This lecture follows a nanobody, a single-domain antibody fragment, as its residues were changed against a bacterial PqqD family protein. Both the structures and the outcomes described here were computed, not measured in a laboratory.

Target sequence: MTTGTKIYEGGRGLGGAQVTVDGQPLDPRFDVRTFSPMGFEWTYEGDAPRQLALALLCDHLGDPARALALTEDFMRRVVAELDNAWMLTSEEIEAALPR

Starting nanobody sequence: QVQLVESGGGLVQPGGSLRLSCAASGFNSSDYIMYWVRQAPGKGPEWLSHMNRKTGEIKYTDSVKGRFTISRDNAKNTLYLQMNSLKPDDTAVYYCVARKFLDVRRKYWGQGTQVTVSS

Folding the sequences together gives this model.
Amino acid sequence: MTTGTKIYEGGRGLGGAQVTVDGQPLDPRFDVRTFSPMGFEWTYEGDAPRQLALALLCDHLGDPARALALTEDFMRRVVAELDNAWMLTSEEIEAALPR
Amino acid sequence: QVQLVESGGGLVQPGGSLRLSCAASGFNSSDYIMYWVRQAPGKGPEWLSHMNRKTGEIKYTDSVKGRFTISRDNAKNTLYLQMNSLKPDDTAVYYCVARKFLDVRRKYWGQGTQVTVSS
Repeated sequence: MTTGTKIYEGGRGLGGAQVTVDGQPLDPRFDVRTFSPMGFEWTYEGDAPRQLALALLCDHLGDPARALALTEDFMRRVVAELDNAWMLTSEEIEAALPR
Repeated sequence: QVQLVESGGGLVQPGGSLRLSCAASGFNSSDYIMYWVRQAPGKGPEWLSHMNRKTGEIKYTDSVKGRFTISRDNAKNTLYLQMNSLKPDDTAVYYCVARKFLDVRRKYWGQGTQVTVSS
């Protein structure tokens, strides 16, 4: 399926960081790897930001091994640069991947 | 300089309709993502709708799906939001937001237009 503009959103509420994909909670994919059991963070480099990068890449790619391989670079170039309330499109995730 | 000017807000009764416009200037639309966000009193911003600039594919948040329609006039560099079947819960300031593709930090916001749905 070539469609697949998905909208990823992140924000901070009373219960902490919340991240959705098309309005539904984003799976942190602890089954693939746990960088941070406390969940997602952004705006800086670290293990919680790595967890968000992994989760975004897993959802976008559907390939956990490839998502893991790309996690560190994506964390540094995208997740660390997000502001406190953010929106990403699936096209942006794809465009940010190395060739 | 990038500028976004929203219009079309107002007071409307439940079940009514409004059409919001966002006139954009200062950038080529092909390099920018434009979308609608609203902010109700005491809540954070809620993304509403986006149109994929390449494919034209449209996405809506669940709370507005079927009632709101996004469209774009590339010649006028204007984004529209047609809002039908309005409910009191739709009361908010509605914003047009633009940012360059992959530039996740530099966002441009319009001034916002108030939509109030009340009997």

Residues are numbered sequentially along each chain shown. In the starting model, the binder's three CDR loops and one framework residue, W47, met the target along two strands, nearby loops and helix ends. CDR2 lay by target residues T5 and I7, where binder E57 hydrogen-bonded to T5 and K59 formed a salt bridge with D22. CDR3 ran past target E81, M87 and E92. There, binder R99 paired with E92, R105 with E81 and K107 with D83, while F101 and L102 lay against E92 and A95. From CDR1, I33 touched E92 and Y35 touched M87.

The first variant combined H50Y in CDR2 with V104F in CDR3. In the parent, H50 rested on target I7, and V104 on E81 and L82. The modelled interface improved greatly, and both swaps were carried forward. Y50 now reached T89 as well as I7, and F104 covered V78, L82, L88 and E92. Larger aromatic side chains probably filled more of the space beside these mostly nonpolar residues, though the two swaps were not separated.

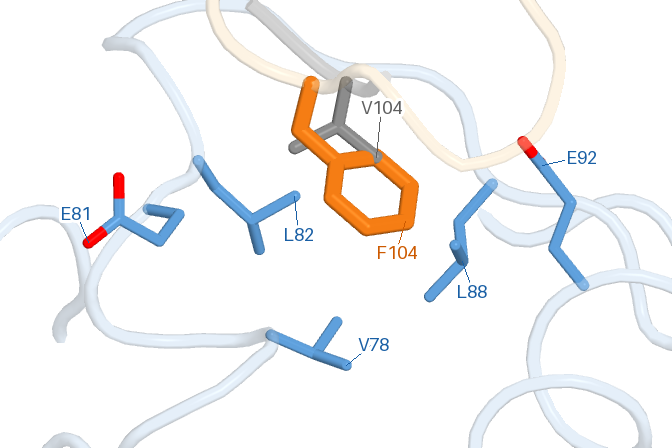
Close-up of V104F near target V78, E81, L82, L88 and E92, with the old side chain gray, the new one orange and the target's residues blue. Each close-up shows one of several predicted models, with close polar atoms joined by dashes; only those that persist from model to model count as bonds in the text.

The next variant paired Y50H with K107P. Y50 touched target I7 and T89; K107, late in CDR3, held a salt bridge with D83 and a hydrogen bond to the backbone of A85. The modelled interface deteriorated badly, and the parent stayed. H50 kept its two neighbors, but P107 was left with only a slight contact to D83. Proline has no charge to offer an aspartate, a likely part of the loss, although Y50H may have contributed.

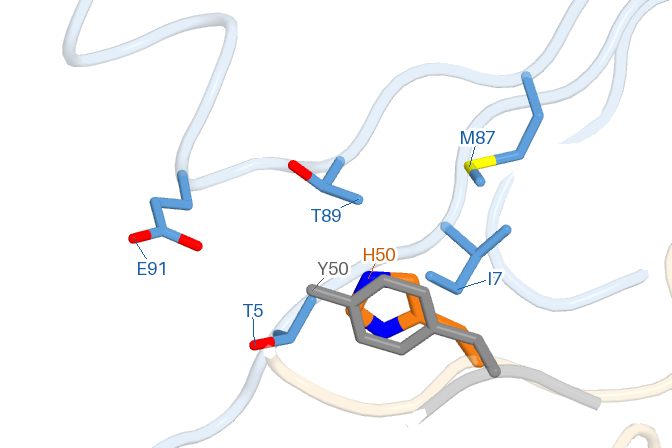
Close-up of Y50H near target T5, I7, M87, T89 and E91.

Then came I58D in CDR2 with F101R in CDR3. I58 had no steady target contact, while F101 lay against E91, E92 and A95. The modelled interface deteriorated, so the parent was kept. R101 did gain a salt bridge with E91, but the W47 backbone hydrogen bond to E9 and the K59 salt bridge with D22 disappeared. One new charge pair probably did not repay those losses; which swap caused them is unclear.

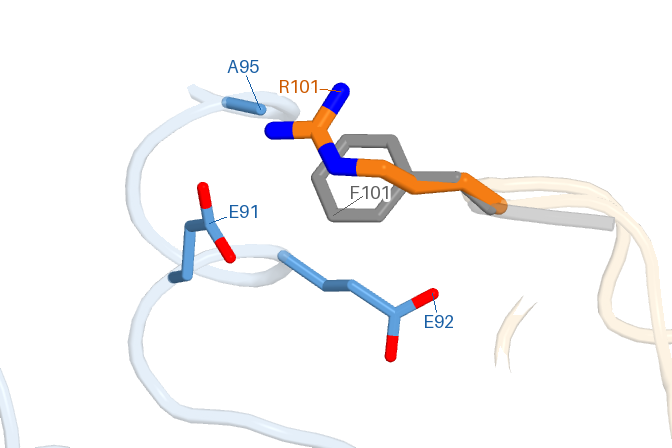
Close-up of F101R near target E91, E92 and A95.

A single swap followed: L102I, in CDR3. L102 made a backbone hydrogen bond to target E92 and packed against E92 and A95. The modelled interface deteriorated, and the parent stood. I102 kept the backbone bond but lost A95. Isoleucine is as greasy as leucine, so its different, branched shape is the likelier cause.

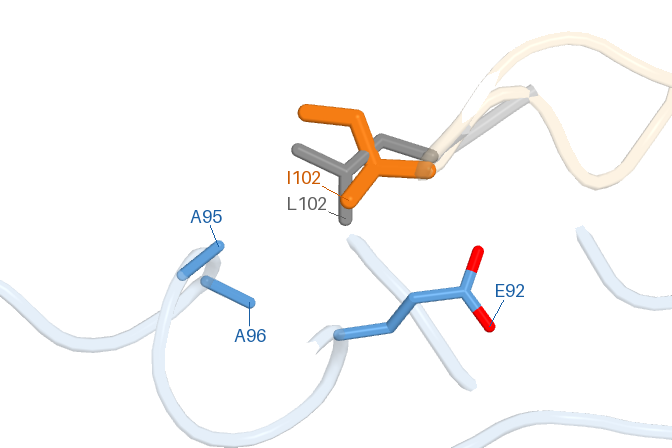
Close-up of L102I near target E92, A95 and A96.

The same position changed again in a variant joining L102V to Y35M in CDR1. Y35 sat on target M87, and L102 made the contacts just described. The modelled interface deteriorated badly; neither swap was kept. M35 still met M87, while V102 kept its backbone bond to E92 but lost A95. Valine's smaller size may explain that lost contact, but the pair leaves the blame undivided.

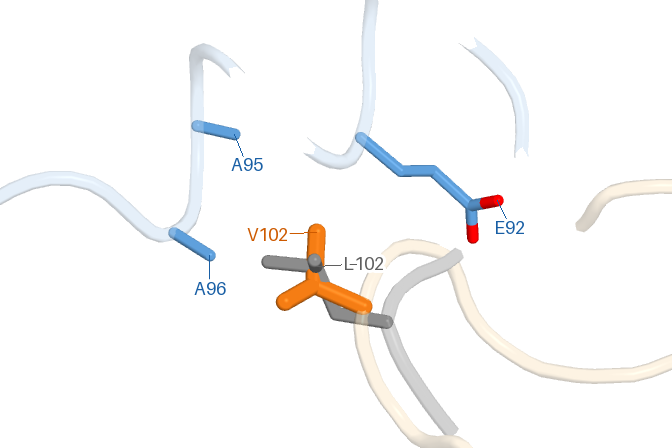
Close-up of L102V near target E92, A95 and A96.

E57Q was tried alone. In CDR2, E57 hydrogen-bonded to target T3 and T5, including the backbone of T5, and packed against both residues. The modelled interface held about level, and the parent was retained. Q57 kept a hydrogen bond to T5 and touched it, but lost T3. Glutamine is polar and similar in size to glutamate, which probably softened the change.

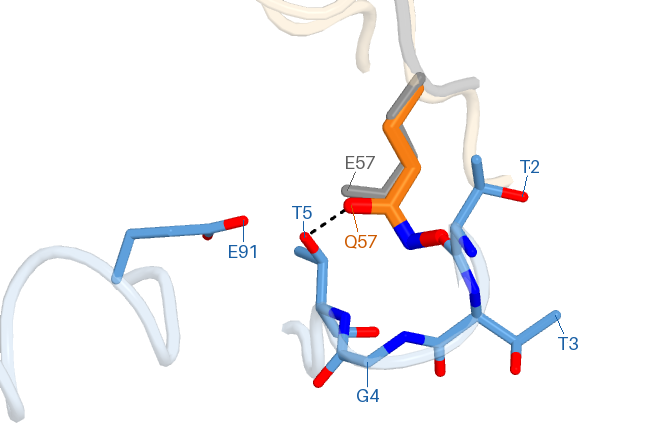
Close-up of E57Q near target T2, T3, G4, T5 and E91.

Another variant brought together Y50H and F104L. Y50 touched target I7 and T89, and F104 touched V78, L82, L88 and E92. The modelled interface deteriorated, leaving the parent in place. H50 kept only I7, and L104 only L82 and L88; W47 also lost M87. Smaller side chains at both positions probably covered less of the target.

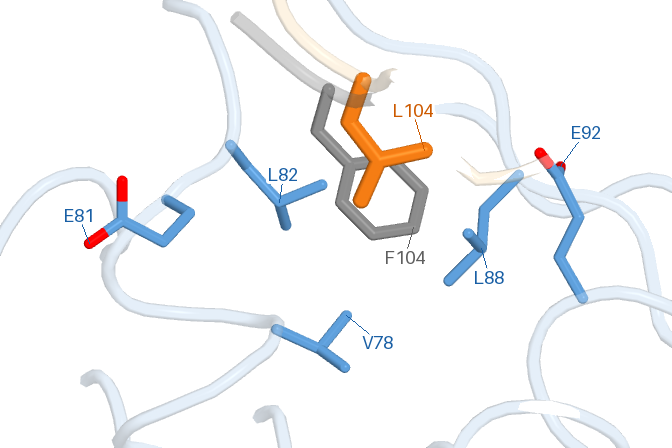
Close-up of F104L near target V78, E81, L82, L88 and E92.

E57L was next combined with R99V. E57 bonded to target T3 and T5, while R99 in CDR3 formed a salt bridge with E92 and a hydrogen bond to the backbone of M87. The modelled interface deteriorated badly, and the parent remained. The model could not place this variant reliably, so new contacts cannot be read. Two polar or charged side chains had become greasy ones, a plausible cause that cannot be divided between them.

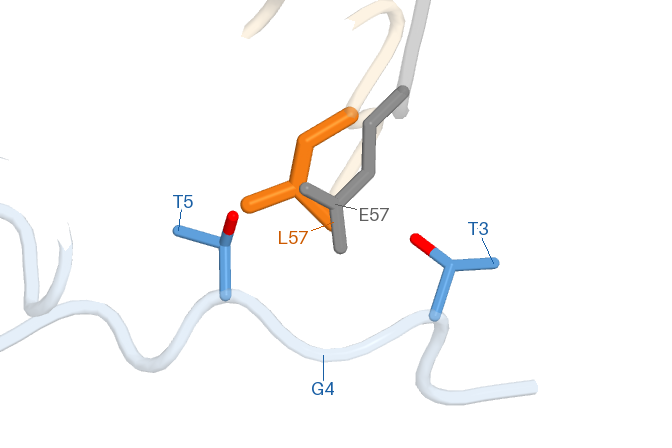
Close-up of E57L, with the variant laid onto the earlier design's pose, near target T3, G4 and T5.

The variant after that held K59R and F101R. K59, in CDR2, paired with target D22, hydrogen-bonded to the backbone of T5 and touched I7; F101 lay on E91, E92 and A95. The modelled interface deteriorated badly, and the parent was unchanged. Again the placement was too uncertain to give contacts. Arginine preserves the positive charge at 59, so loss of charge there cannot be the explanation.

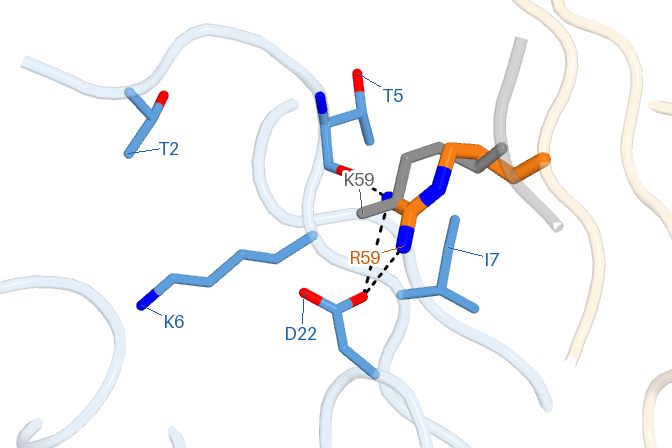
Close-up of K59R near target T2, T5, K6, I7 and D22.

F104S isolated one CDR3 position, where F104 covered target V78, L82, L88 and E92. The modelled interface deteriorated, and F104 stayed in the parent. S104 touched only L82, although K107 gained contact with D83. A small, polar serine probably left the greasy neighbors poorly covered.

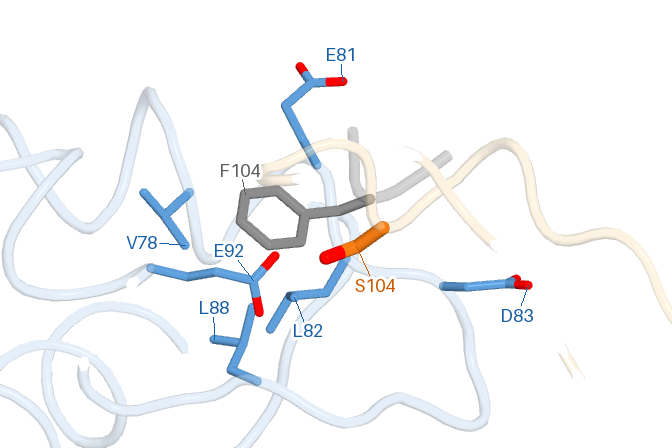
Close-up of F104S near target V78, E81, L82, D83, L88 and E92.

N52S in CDR2 was joined by F101V in CDR3. N52 hydrogen-bonded to target E91, and F101 packed on E91, E92 and A95. The modelled interface improved, and both swaps entered the parent. S52 kept the bond to E91, while V101 touched only E92. L102 gained A96, but W47 lost its backbone bond to E9, F104 lost V78 and R105 lost its packing on E81. On balance the contacts do not explain the gain, nor show which swap supplied it.

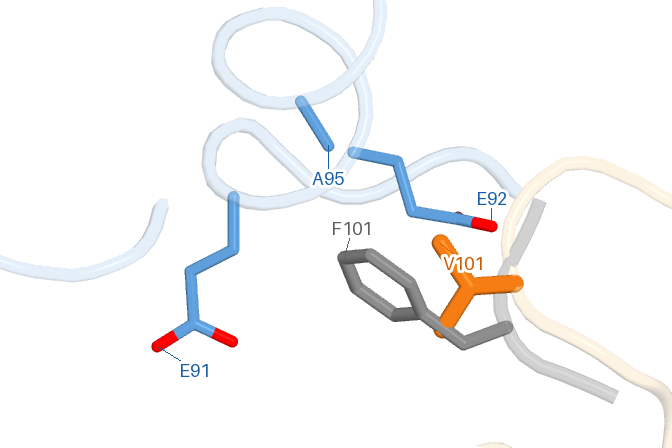
Close-up of F101V near target E91, E92 and A95.

K59F and R105E came together next. K59 paired with target D22 and also met T5 and I7; R105, in CDR3, paired with E81. The modelled interface deteriorated badly, and the parent kept both original residues. No reliable placement emerged. The swaps removed one positive charge facing an acid and set a negative charge toward another, so lost attraction is a reasonable inference for the pair.

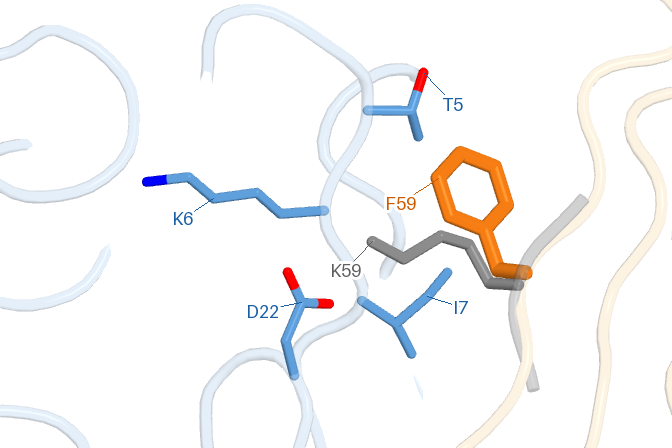
Close-up of K59F near target T5, K6, I7 and D22.

E57L returned, this time with F104G. E57 bonded to target T5 and packed on G4 and T5, while F104 touched L82 and L88. The modelled interface deteriorated badly, and the parent held. L57 touched T3 instead, and G104 came only slightly near E81 and D83. W47 gained a hydrogen bond to E9, and L102 gained V78. Those gains probably could not replace the lost polar bonds and aromatic bulk, but the two losses were not separated.

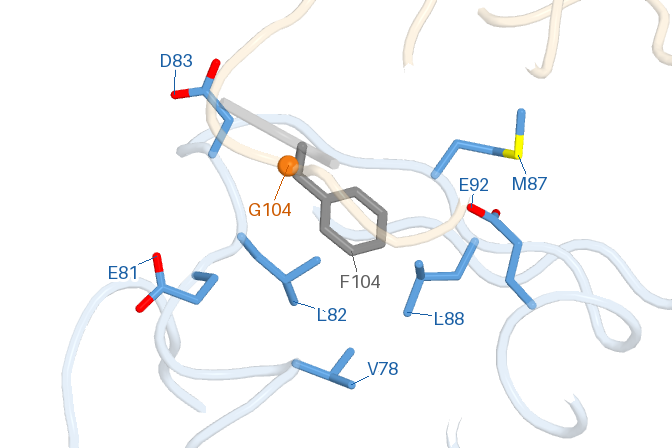
Close-up of F104G near target V78, E81, L82, D83, M87, L88 and E92.

I33R in CDR1 was combined with E57Q. I33 packed on target E92, and E57 held T5 and G4. The modelled interface deteriorated badly, so the parent continued. The variant had no dependable placement. Since E57Q alone had changed little in an earlier parent, I33R is the stronger suspect, though this is not proof.

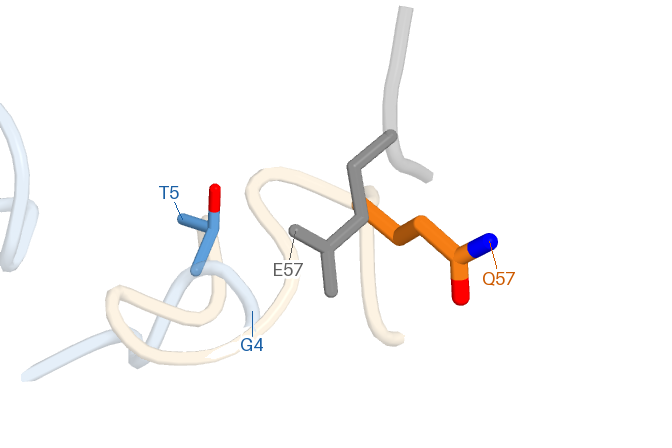
Close-up of E57Q, with the variant laid onto the earlier design's pose, near target G4 and T5.

I58T, in CDR2, was made alone, at a position without steady target contact. The modelled interface improved, and T58 joined the parent. It made no steady contact either, so the contacts do not explain the gain.

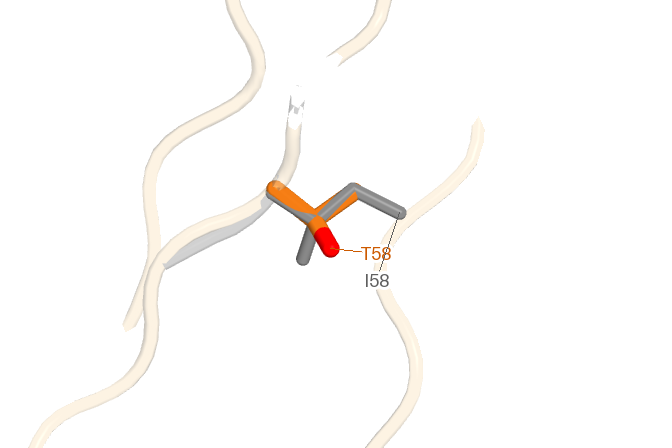
Close-up of I58T, where no target residue is close enough to be drawn.

Y50H and S52L then changed two CDR2 positions. Y50 touched target T5, I7 and T89 and hydrogen-bonded to E91; S52 also bonded to E91. The modelled interface deteriorated badly, and the parent was kept. H50 retained I7 and T89, while L52 touched T5 and T89, but both bonds to E91 were gone. Leucine's side chain cannot hydrogen-bond, so part of the loss probably lies there.

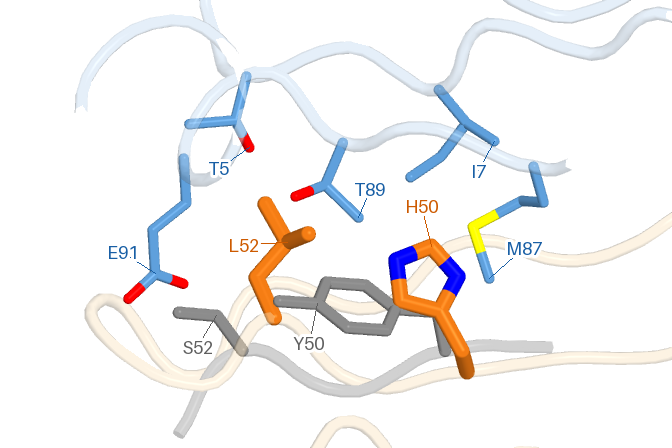
Close-up of Y50H and S52L near target T5, I7, M87, T89 and E91.

The best design overall was therefore the parent carrying H50Y, N52S, I58T, F101V and V104F, its modelled interface greatly improved over the start.

Final nanobody sequence: QVQLVESGGGLVQPGGSLRLSCAASGFNSSDYIMYWVRQAPGKGPEWLSYMSRKTGETKYTDSVKGRFTISRDNAKNTLYLQMNSLKPDDTAVYYCVARKVLDFRRKYWGQGTQVTVSS

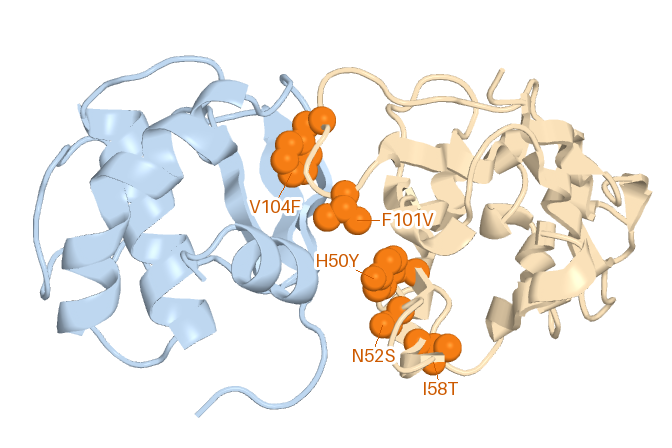
The whole final complex, with the target pale blue, the binder pale orange and the side chains that differ from the start shown as orange spheres.

What does this target want from a binder? The predictions favor a broad aromatic residue at 104, against target L82 and L88: leucine, serine and glycine all fared worse, serine on its own. They also favor tyrosine at 50, near I7 and T89, over histidine, though that swap never stood alone. Leucine suits 102 beside E92 and A95; isoleucine alone was worse, and valine failed in a pair. At 57, a polar side chain able to bond with T5 looks best, with glutamine nearly equal to glutamate and leucine poor in both pairs. Positive residues at 59, 99 and 105 match acidic D22, E92 and E81, and lysine at 107 reaches the backbone of A85; changes at all four came only in losing pairs. Serine at 52 keeps a bond to E91, which leucine gave up. Valine at 101 arrived in an improving pair, whereas arginine there sat in two losing ones. Threonine at 58 helped for reasons the contacts do not show. The swaps to avoid are those that shrink 104, reshape 102 or strip charge from the residues facing the target's acids.